Biochemist: The target is a TIGR03067 domain-containing protein from Stenotrophomonas.

Target sequence: MRGALCTDSILIADNTTTGRLMQARIDEELRKFQGTWVQIRCEADGVENPPDEFGDRPLTTFSGNTYVVALPDGKVVLEGHFTIDPSREPSAVDWTDTCGTDRNRTFPAIYAFNGDQLMFVAADEGRERPKVFRSGRGETLRVHRRISPADADR

Starting minibinder sequence: VKLSEEEIIKKVKKMFERYLEAVKANNGSLTEENFLKYLRRMFKYLDYYIDRPKAEEVIKEFLKSQ

Structure prediction before any mutation:
Amino acid sequence: MRGALCTDSILIADNTTTGRLMQARIDEELRKFQGTWVQIRCEADGVENPPDEFGDRPLTTFSGNTYVVALPDGKVVLEGHFTIDPSREPSAVDWTDTCGTDRNRTFPAIYAFNGDQLMFVAADEGRERPKVFRSGRGETLRVHRRISPADADR
Amino acid sequence: VKLSEEEIIKKVKKMFERYLEAVKANNGSLTEENFLKYLRRMFKYLDYYIDRPKAEEVIKEFLKSQ
């Protein structure tokens, strides 16, 4: 009786080829994330509030599959890692915090790039992945703009 | 750096007014729990700026005055 075993040559070859093609697609998409971004909009439960309500606008830096959120003075206030699936419509991302009150919790989300902007909508842990780019109950929308030394000087 | 009590009260009241206006416009229910969840989602790293027990105290006192 053959079970789901790793010795099937078709499964091994198919998995290897499919895995490399999917990883190449993911790696290409990940390049779009890399760098530092400033949050320019946030909205939860359909209610918008300025990102700088409590002070400095946070900066998010993506490095590979990790994110670090820091204030302009360099103080780190949040860290985590993320995974993406650009084959979904909308494209999917999972955010997993590694510090703070949400440590080790994963938030299902969708994302889109538009020019120098990145938008995502994340749902609370355990909720269904969002389907549209607006925040309903238990969801948070954030819009970020890519920054550079030249843009930061302006 | 943590905000002073006065700054916390001022900012939380401003956010609450926006939230309340939206809740009223959509015939929703206003509760302390719902506002705290909203605040936490909006500002995920809020604990850097605000003492959570203090913010909850401010919100409870504000709701009593309604």
């Amino acid at each position: 009786m053959r079970g789901a075993l790793c010795t099937d040559s078709i499964l091994i070859a198919d998995n290897t080829t499919t895995g490399r093609l999917m990883q190449a697609r993911i790696d290409e998409e990940l390049r779009k994330f890399q760098g530092t971004w400033v949050q320019i909009r946030c909205e939860a439960d359909g209610v918008e509030n300025p990102p700088d309500e409590f002070g400095d606008r946070p900066l998010t830096t993506f490095s590979g599959n990790t994110y670090v959120v820091a204030l302009p003075d360099g103080k780190v206030v949040l860290e985590g890692h993320f995974t993406i699936d650009p084959s979904r419509e909308p494209s999917a991302v999972d955010w997993t915090d590694t510090c703070g009150t949400d440590r080790n919790r994963t938030f299902p989300a969708i994302y889109a790039f538009n020019g120098d902007q990145l938008m995502f909508v994340a749902a609370d842990e355990g909720r269904e992945r969002p389907k549209v780019f607006r925040s309903g109950r238990g969801e948070t929308l954030r819009v970020h703009r890519r920054i550079s030394p030249a843009d930061a000087d302006r | 750096v943590k905000l002073s009590e006065e700054e916390i009260i001022k900012k939380v009241k401003k956010m609450f007014e926006r939230y309340l206006e939206a809740v009223k416009a959509n015939n929703g229910s206003l509760t302390e729990e719902n506002f705290l969840k909203y605040l936490r989602r909006m500002f995920k790293y809020l604990d850097y700026y605000i003492d959570r027990p203090k913010a909850e105290e401010v919100i409870k006192e504000f709701l009593k005055s309604q």

Structural biologist: Every structure and outcome here comes from computing and comparing predicted complexes, and none is measured.

Biochemist: Does the binder mutation M42Q tend to improve or spoil binding?

Structural biologist: It is predicted to do neither, so the starting design remains the incumbent. The binder's M42, in helix 2, lies against target C42, E43, A44 and N49, and its backbone hydrogen-bonds to target R142. Glutamine keeps all that and adds hydrogen bonds to the target backbone at A44 and V47. These may only repay the cost of taking an amide out of water.

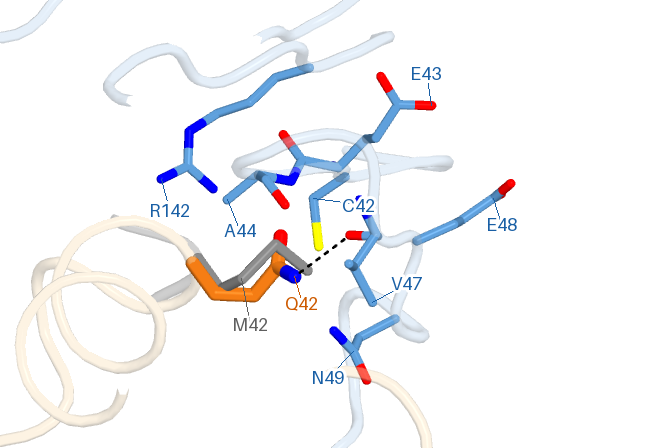
M42Q near target C42, A44, V47, N49 and R142, with the old side chain gray, the new one orange and target residues blue. In every panel, a dashed line is a polar contact in that particular model; the text counts only contacts that most of the models share.

Biochemist: Is A22L a favourable change?

Structural biologist: No, the prediction is unfavourable. Alanine at this helix 1 position already touches target V47, and leucine finds no further partner. Its bulk may be awkward to fit against that strand.

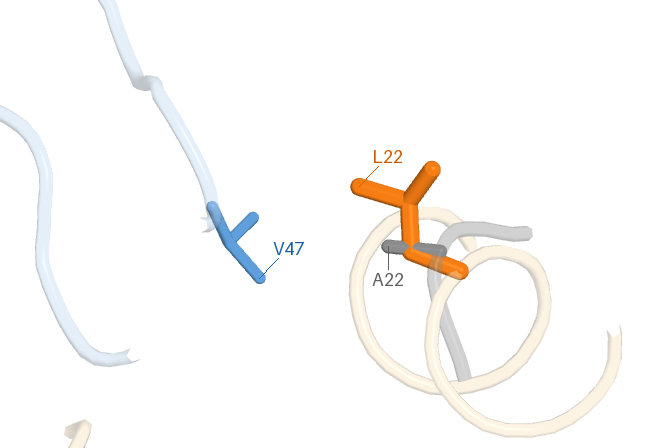
Binder mutation A22L beside target V47.

Biochemist: Would Y38H be worth keeping?

Structural biologist: Yes, predicted binding improves, and this candidate becomes the incumbent. The tyrosine in helix 2 rests against target A44 and V47 and hydrogen-bonds to the V47 backbone. Histidine keeps both neighbours but bonds instead to the target's A44 backbone and to D45. A smaller ring with polar nitrogens seems better suited to this spot beside an acidic loop residue.

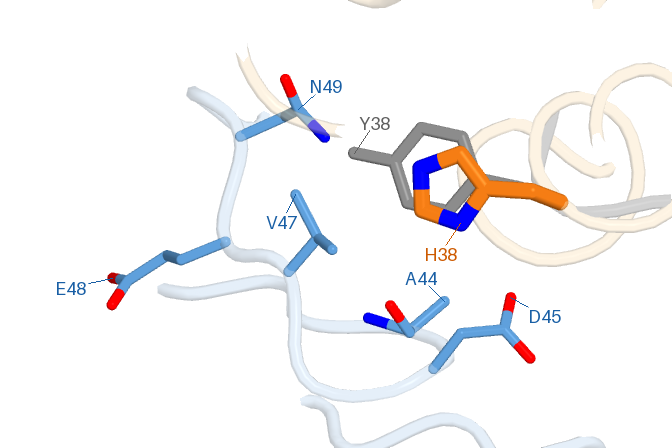
Binder mutation Y38H with target A44, D45 and V47.

Biochemist: Should K11V be avoided?

Structural biologist: No, it boosts predicted binding and joins Y38H in the incumbent. The helix 1 lysine contacts target E53 and F54 and hydrogen-bonds to the E53 backbone. Valine gives up that bond but touches both residues, while binder Y49 gains a hydrogen bond to target D56. A compact hydrophobic group beside the target's aromatic ring may be worth more than a flexible, charged one.

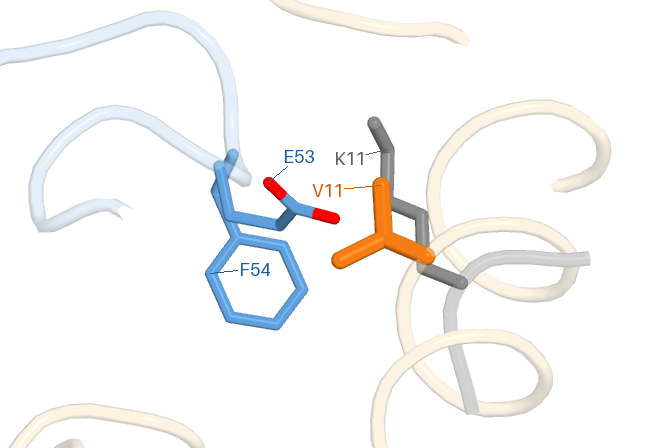
Binder mutation K11V with target E53 and F54.

Biochemist: Does Y45I tend to help or harm binding?

Structural biologist: It seems to do neither in the predictions, so the incumbent stands. This loop tyrosine spans target P58 and V77, whereas isoleucine reaches only V77. Binder Y49 also loses its hydrogen bond to target D56. A smaller hydrophobic group is apparently adequate here.

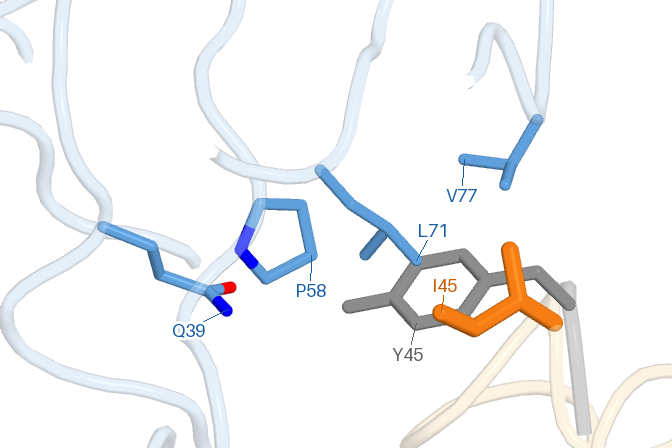
Binder mutation Y45I with target P58, L71 and V77.

Biochemist: Is the reversal, H38Y, a favourable change?

Structural biologist: No, it is predicted to be strongly unfavourable. Tyrosine still meets target A44 and V47, but it hydrogen-bonds to target N49 and merely touches D45. Binder R41 also loses its close packing against D45. Both directions of this swap favour histidine, plausibly for its fit and hydrogen bond at that aspartate.

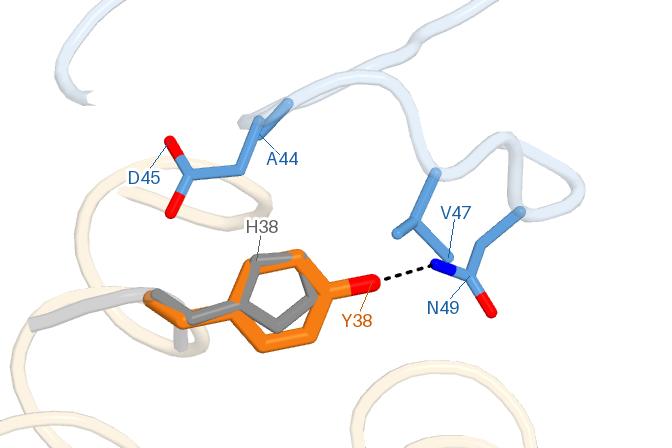
Binder mutation H38Y with target A44, D45, V47 and N49.

Biochemist: If V11I were adopted, would it be worth keeping?

Structural biologist: No, predicted binding declines. Isoleucine touches target E53 and F54 just as valine does, but the bond from binder Y49 to target D56 disappears. That bond also went with the neutral Y45I, so crowding by the larger side chain may be the better explanation.

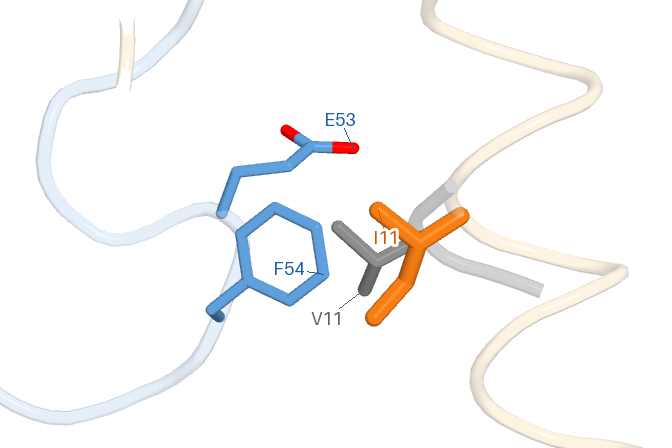
Binder mutation V11I beside target E53 and F54.

Biochemist: With Y38H+K11V in place, should M42Q be avoided?

Structural biologist: No, here it boosts computed binding and enters the incumbent. Glutamine retains methionine's contacts with target C42, A44, N49 and R142, though not E43. Its amide, both donor and acceptor, adds hydrogen bonds to target N49 and the backbone of C42 and A44. The same mutation was neutral in the starting design, so context matters. Nearby binder H38 may help position it, but no candidate separates that effect from V11's.

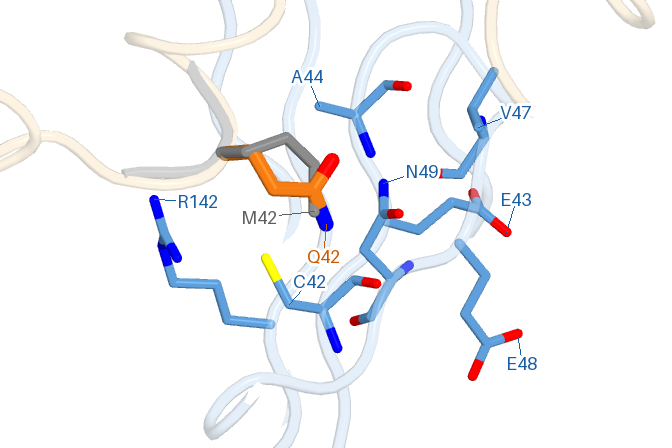
Binder mutation M42Q with target C42, E43, A44, N49 and R142.

Biochemist: Does I8V tend to improve or spoil binding?

Structural biologist: Neither, by the prediction, so isoleucine stays. Both side chains reach target F54 from helix 1. Binder V12 loses its touch on that ring, apparently at little cost.

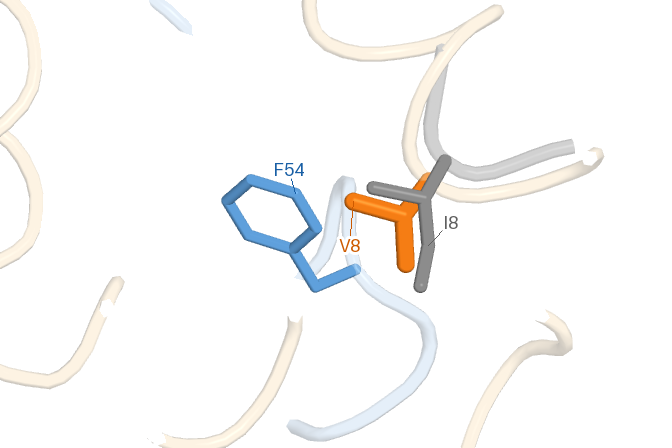
Binder mutation I8V beside target F54.

Biochemist: Is L3A favourable for binding?

Structural biologist: No, this candidate is predicted to be far worse. Leucine reaches target F54 from the binder's N-terminal loop, while alanine makes no lasting contact with the target. Binder I8 and V12 lose F54 too, which suggests that leucine helps hold a hydrophobic cluster around the ring.

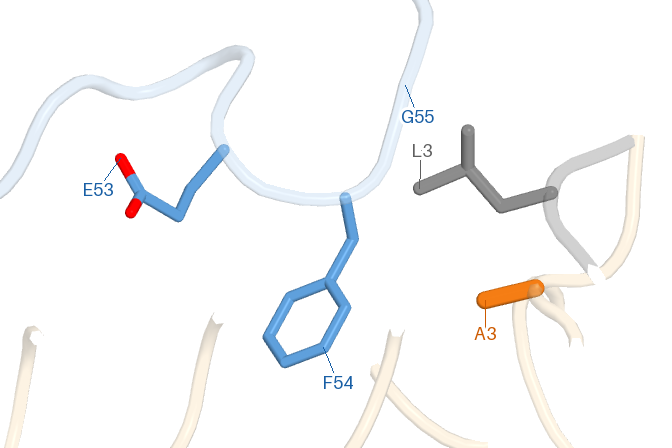
Binder mutation L3A with target E53, F54 and G55.

Biochemist: Would R18H be worth adopting?

Structural biologist: No, predicted binding declines sharply. The helix 1 arginine forms a salt bridge with target E53 and a hydrogen bond with N49. Histidine, shorter and mostly uncharged, makes neither and only grazes target V47 and E48. Binder V11 also loses target E53, and binder I8 and V12 lose target F54. Both reach and charge probably matter here.

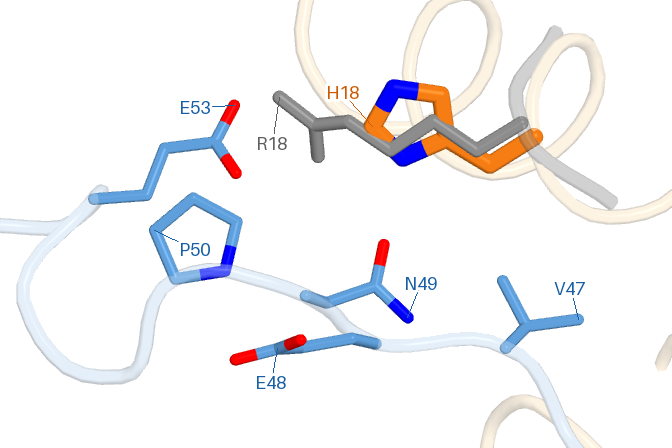
Binder mutation R18H with target V47, E48, N49 and E53.

Biochemist: Should K14M be avoided?

Structural biologist: Yes, modelled binding drops. Either residue just brushes target E53 from helix 1, so the direct contacts explain little. Elsewhere, binder Q42 loses its bond to the target's A44 backbone, and binder V12 leaves target F54. Removing a positive charge near a glutamate may contribute.

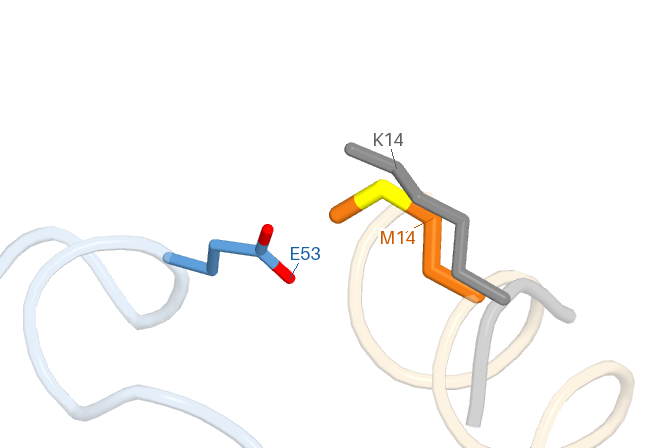
Binder mutation K14M beside target E53.

Biochemist: Does L46I tend to strengthen or weaken binding?

Structural biologist: It is predicted to weaken it. This loop position touches target F54 either way, but its surroundings rearrange: binder I50 gains F54, binder I8 and V12 lose it, and binder Y49 loses its bond to target D56. Branching closer to the backbone may distort the fit around the ring.

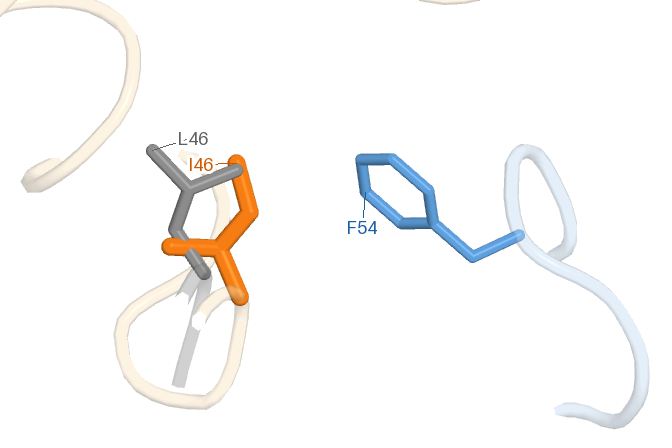
Binder mutation L46I beside target F54.

Biochemist: Is R52Q a favourable change?

Structural biologist: The prediction is neutral, and the incumbent stays. This helix 3 arginine makes only glancing contact with target T101, and glutamine has no stable partner, so there seems little to lose.

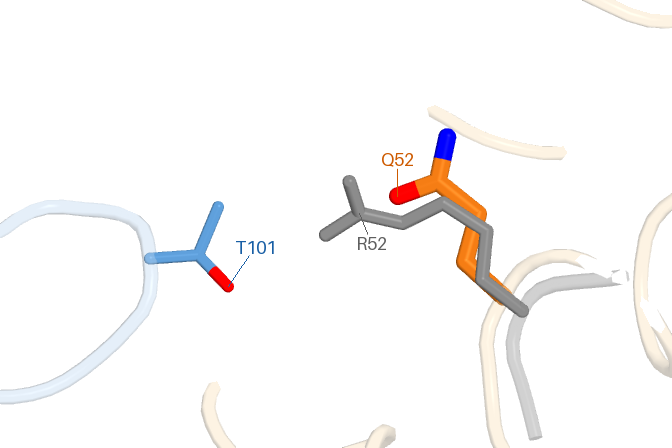
Binder mutation R52Q with target T101.

Biochemist: Would V11L be worth keeping?

Structural biologist: No, computed binding falls steeply. Leucine still meets target E53 and F54, but binder I8 and V12 lose F54, binder I50 gains it, and binder Y49 no longer bonds to target D56. Valine fares better than lysine, isoleucine and leucine, which suggests that space is tight at this position.

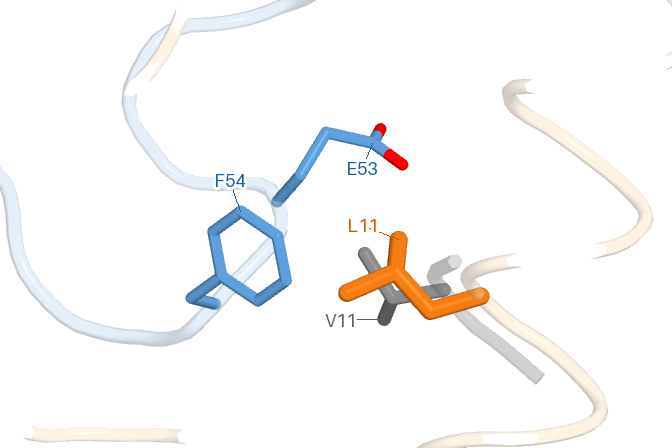
Binder mutation V11L with target E53 and F54.

Biochemist: Should I8K be avoided?

Structural biologist: Not necessarily; it is predicted to be neutral, and the incumbent is unchanged. Lysine keeps isoleucine's contact with target F54, presumably through its hydrocarbon stem, with the charge left in water. Meanwhile, binder Q42 trades its bond to the target backbone at A44 for one at N49.

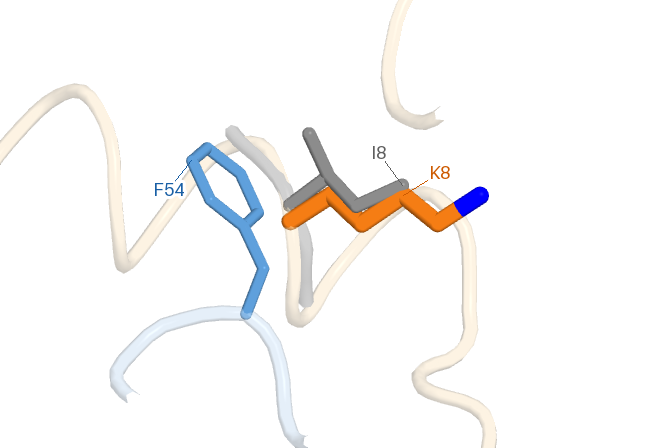
Binder mutation I8K beside target F54.

Biochemist: Does F43L tend to improve or spoil binding?

Structural biologist: It tends to spoil it in the predictions. The loop phenylalanine lies against target P51 and F54, and leucine keeps only F54. Binder I8 and V12 also lose that ring, and binder Q42 loses its bond to the target's C42 backbone. A broad aromatic face probably spans the proline and phenylalanine better.

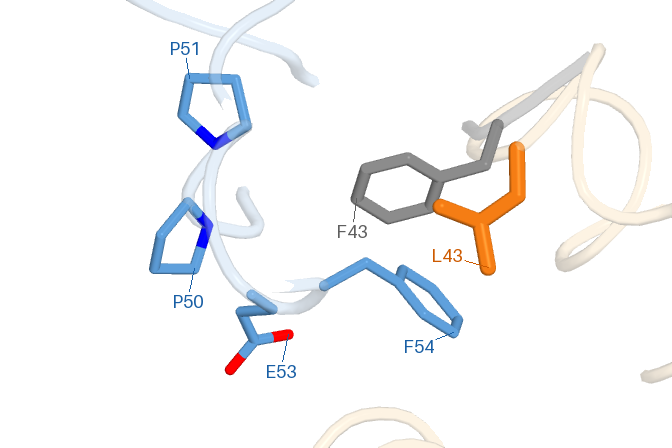
Binder mutation F43L with target P50, P51, E53 and F54.

Biochemist: Is G28Q favourable?

Structural biologist: It is predicted to be neither favourable nor harmful, so it is not carried forward. The loop glycine scarcely reaches target R137, while glutamine settles against it. That added contact apparently contributes little.

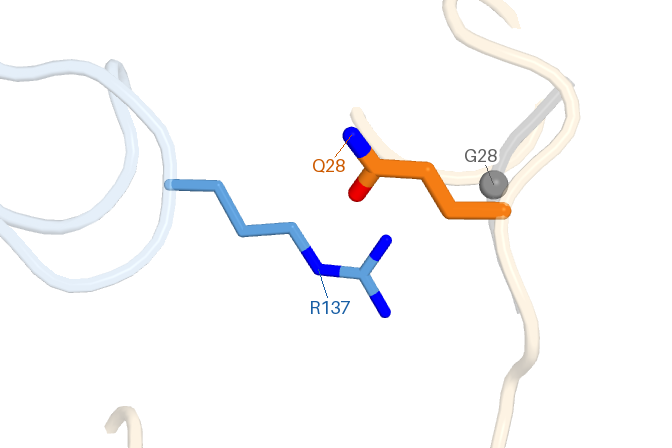
Binder mutation G28Q beside target R137.

Biochemist: Which candidate is best overall?

Structural biologist: The incumbent with K11V+Y38H+M42Q. It is predicted to bind far better than the starting design, and its interface is modelled with confidence.

Final sequence: VKLSEEEIIKVVKKMFERYLEAVKANNGSLTEENFLKHLRRQFKYLDYYIDRPKAEEVIKEFLKSQ

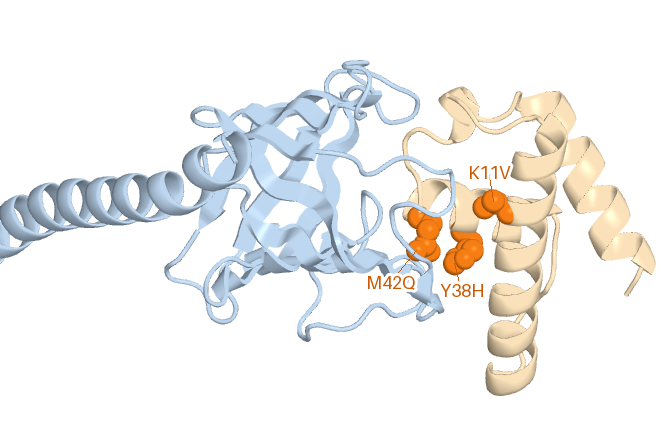
The whole final complex, with the target pale blue, the binder pale orange and the side chains of K11V+Y38H+M42Q as orange spheres.

Biochemist: What does this target want from a binder?

Structural biologist: The predictions favour a closely fitted hydrophobic pocket around target F54, made of binder L3, I8, V11, V12, M15, F43, L46 and Y49. Among the residues tried, they prefer leucine at binder positions 3 and 46, compact valine at 11, and phenylalanine at 43, where it also covers target P51.

Beside that pocket, they favour well-placed polar groups: binder R18 reaching target E53 and N49, binder H38 bonding to target D45, and, with H38 and V11 present, binder Q42 bonding to the target's strand backbone and N49. Binder R41 forms salt bridges with target D45 and D124, as binder K44 does with target D97 and D102, though no candidate tests either.

The largest predicted penalties come from trimming binder L3 to alanine, or placing leucine at 11, histidine at 18 or tyrosine at 38. A22L and K14M are also best avoided, and even conservative swaps such as V11I and L46I carry a cost. Binder positions 8, 28, 45 and 52 tolerate the mutations tried, but show no predicted gain from them.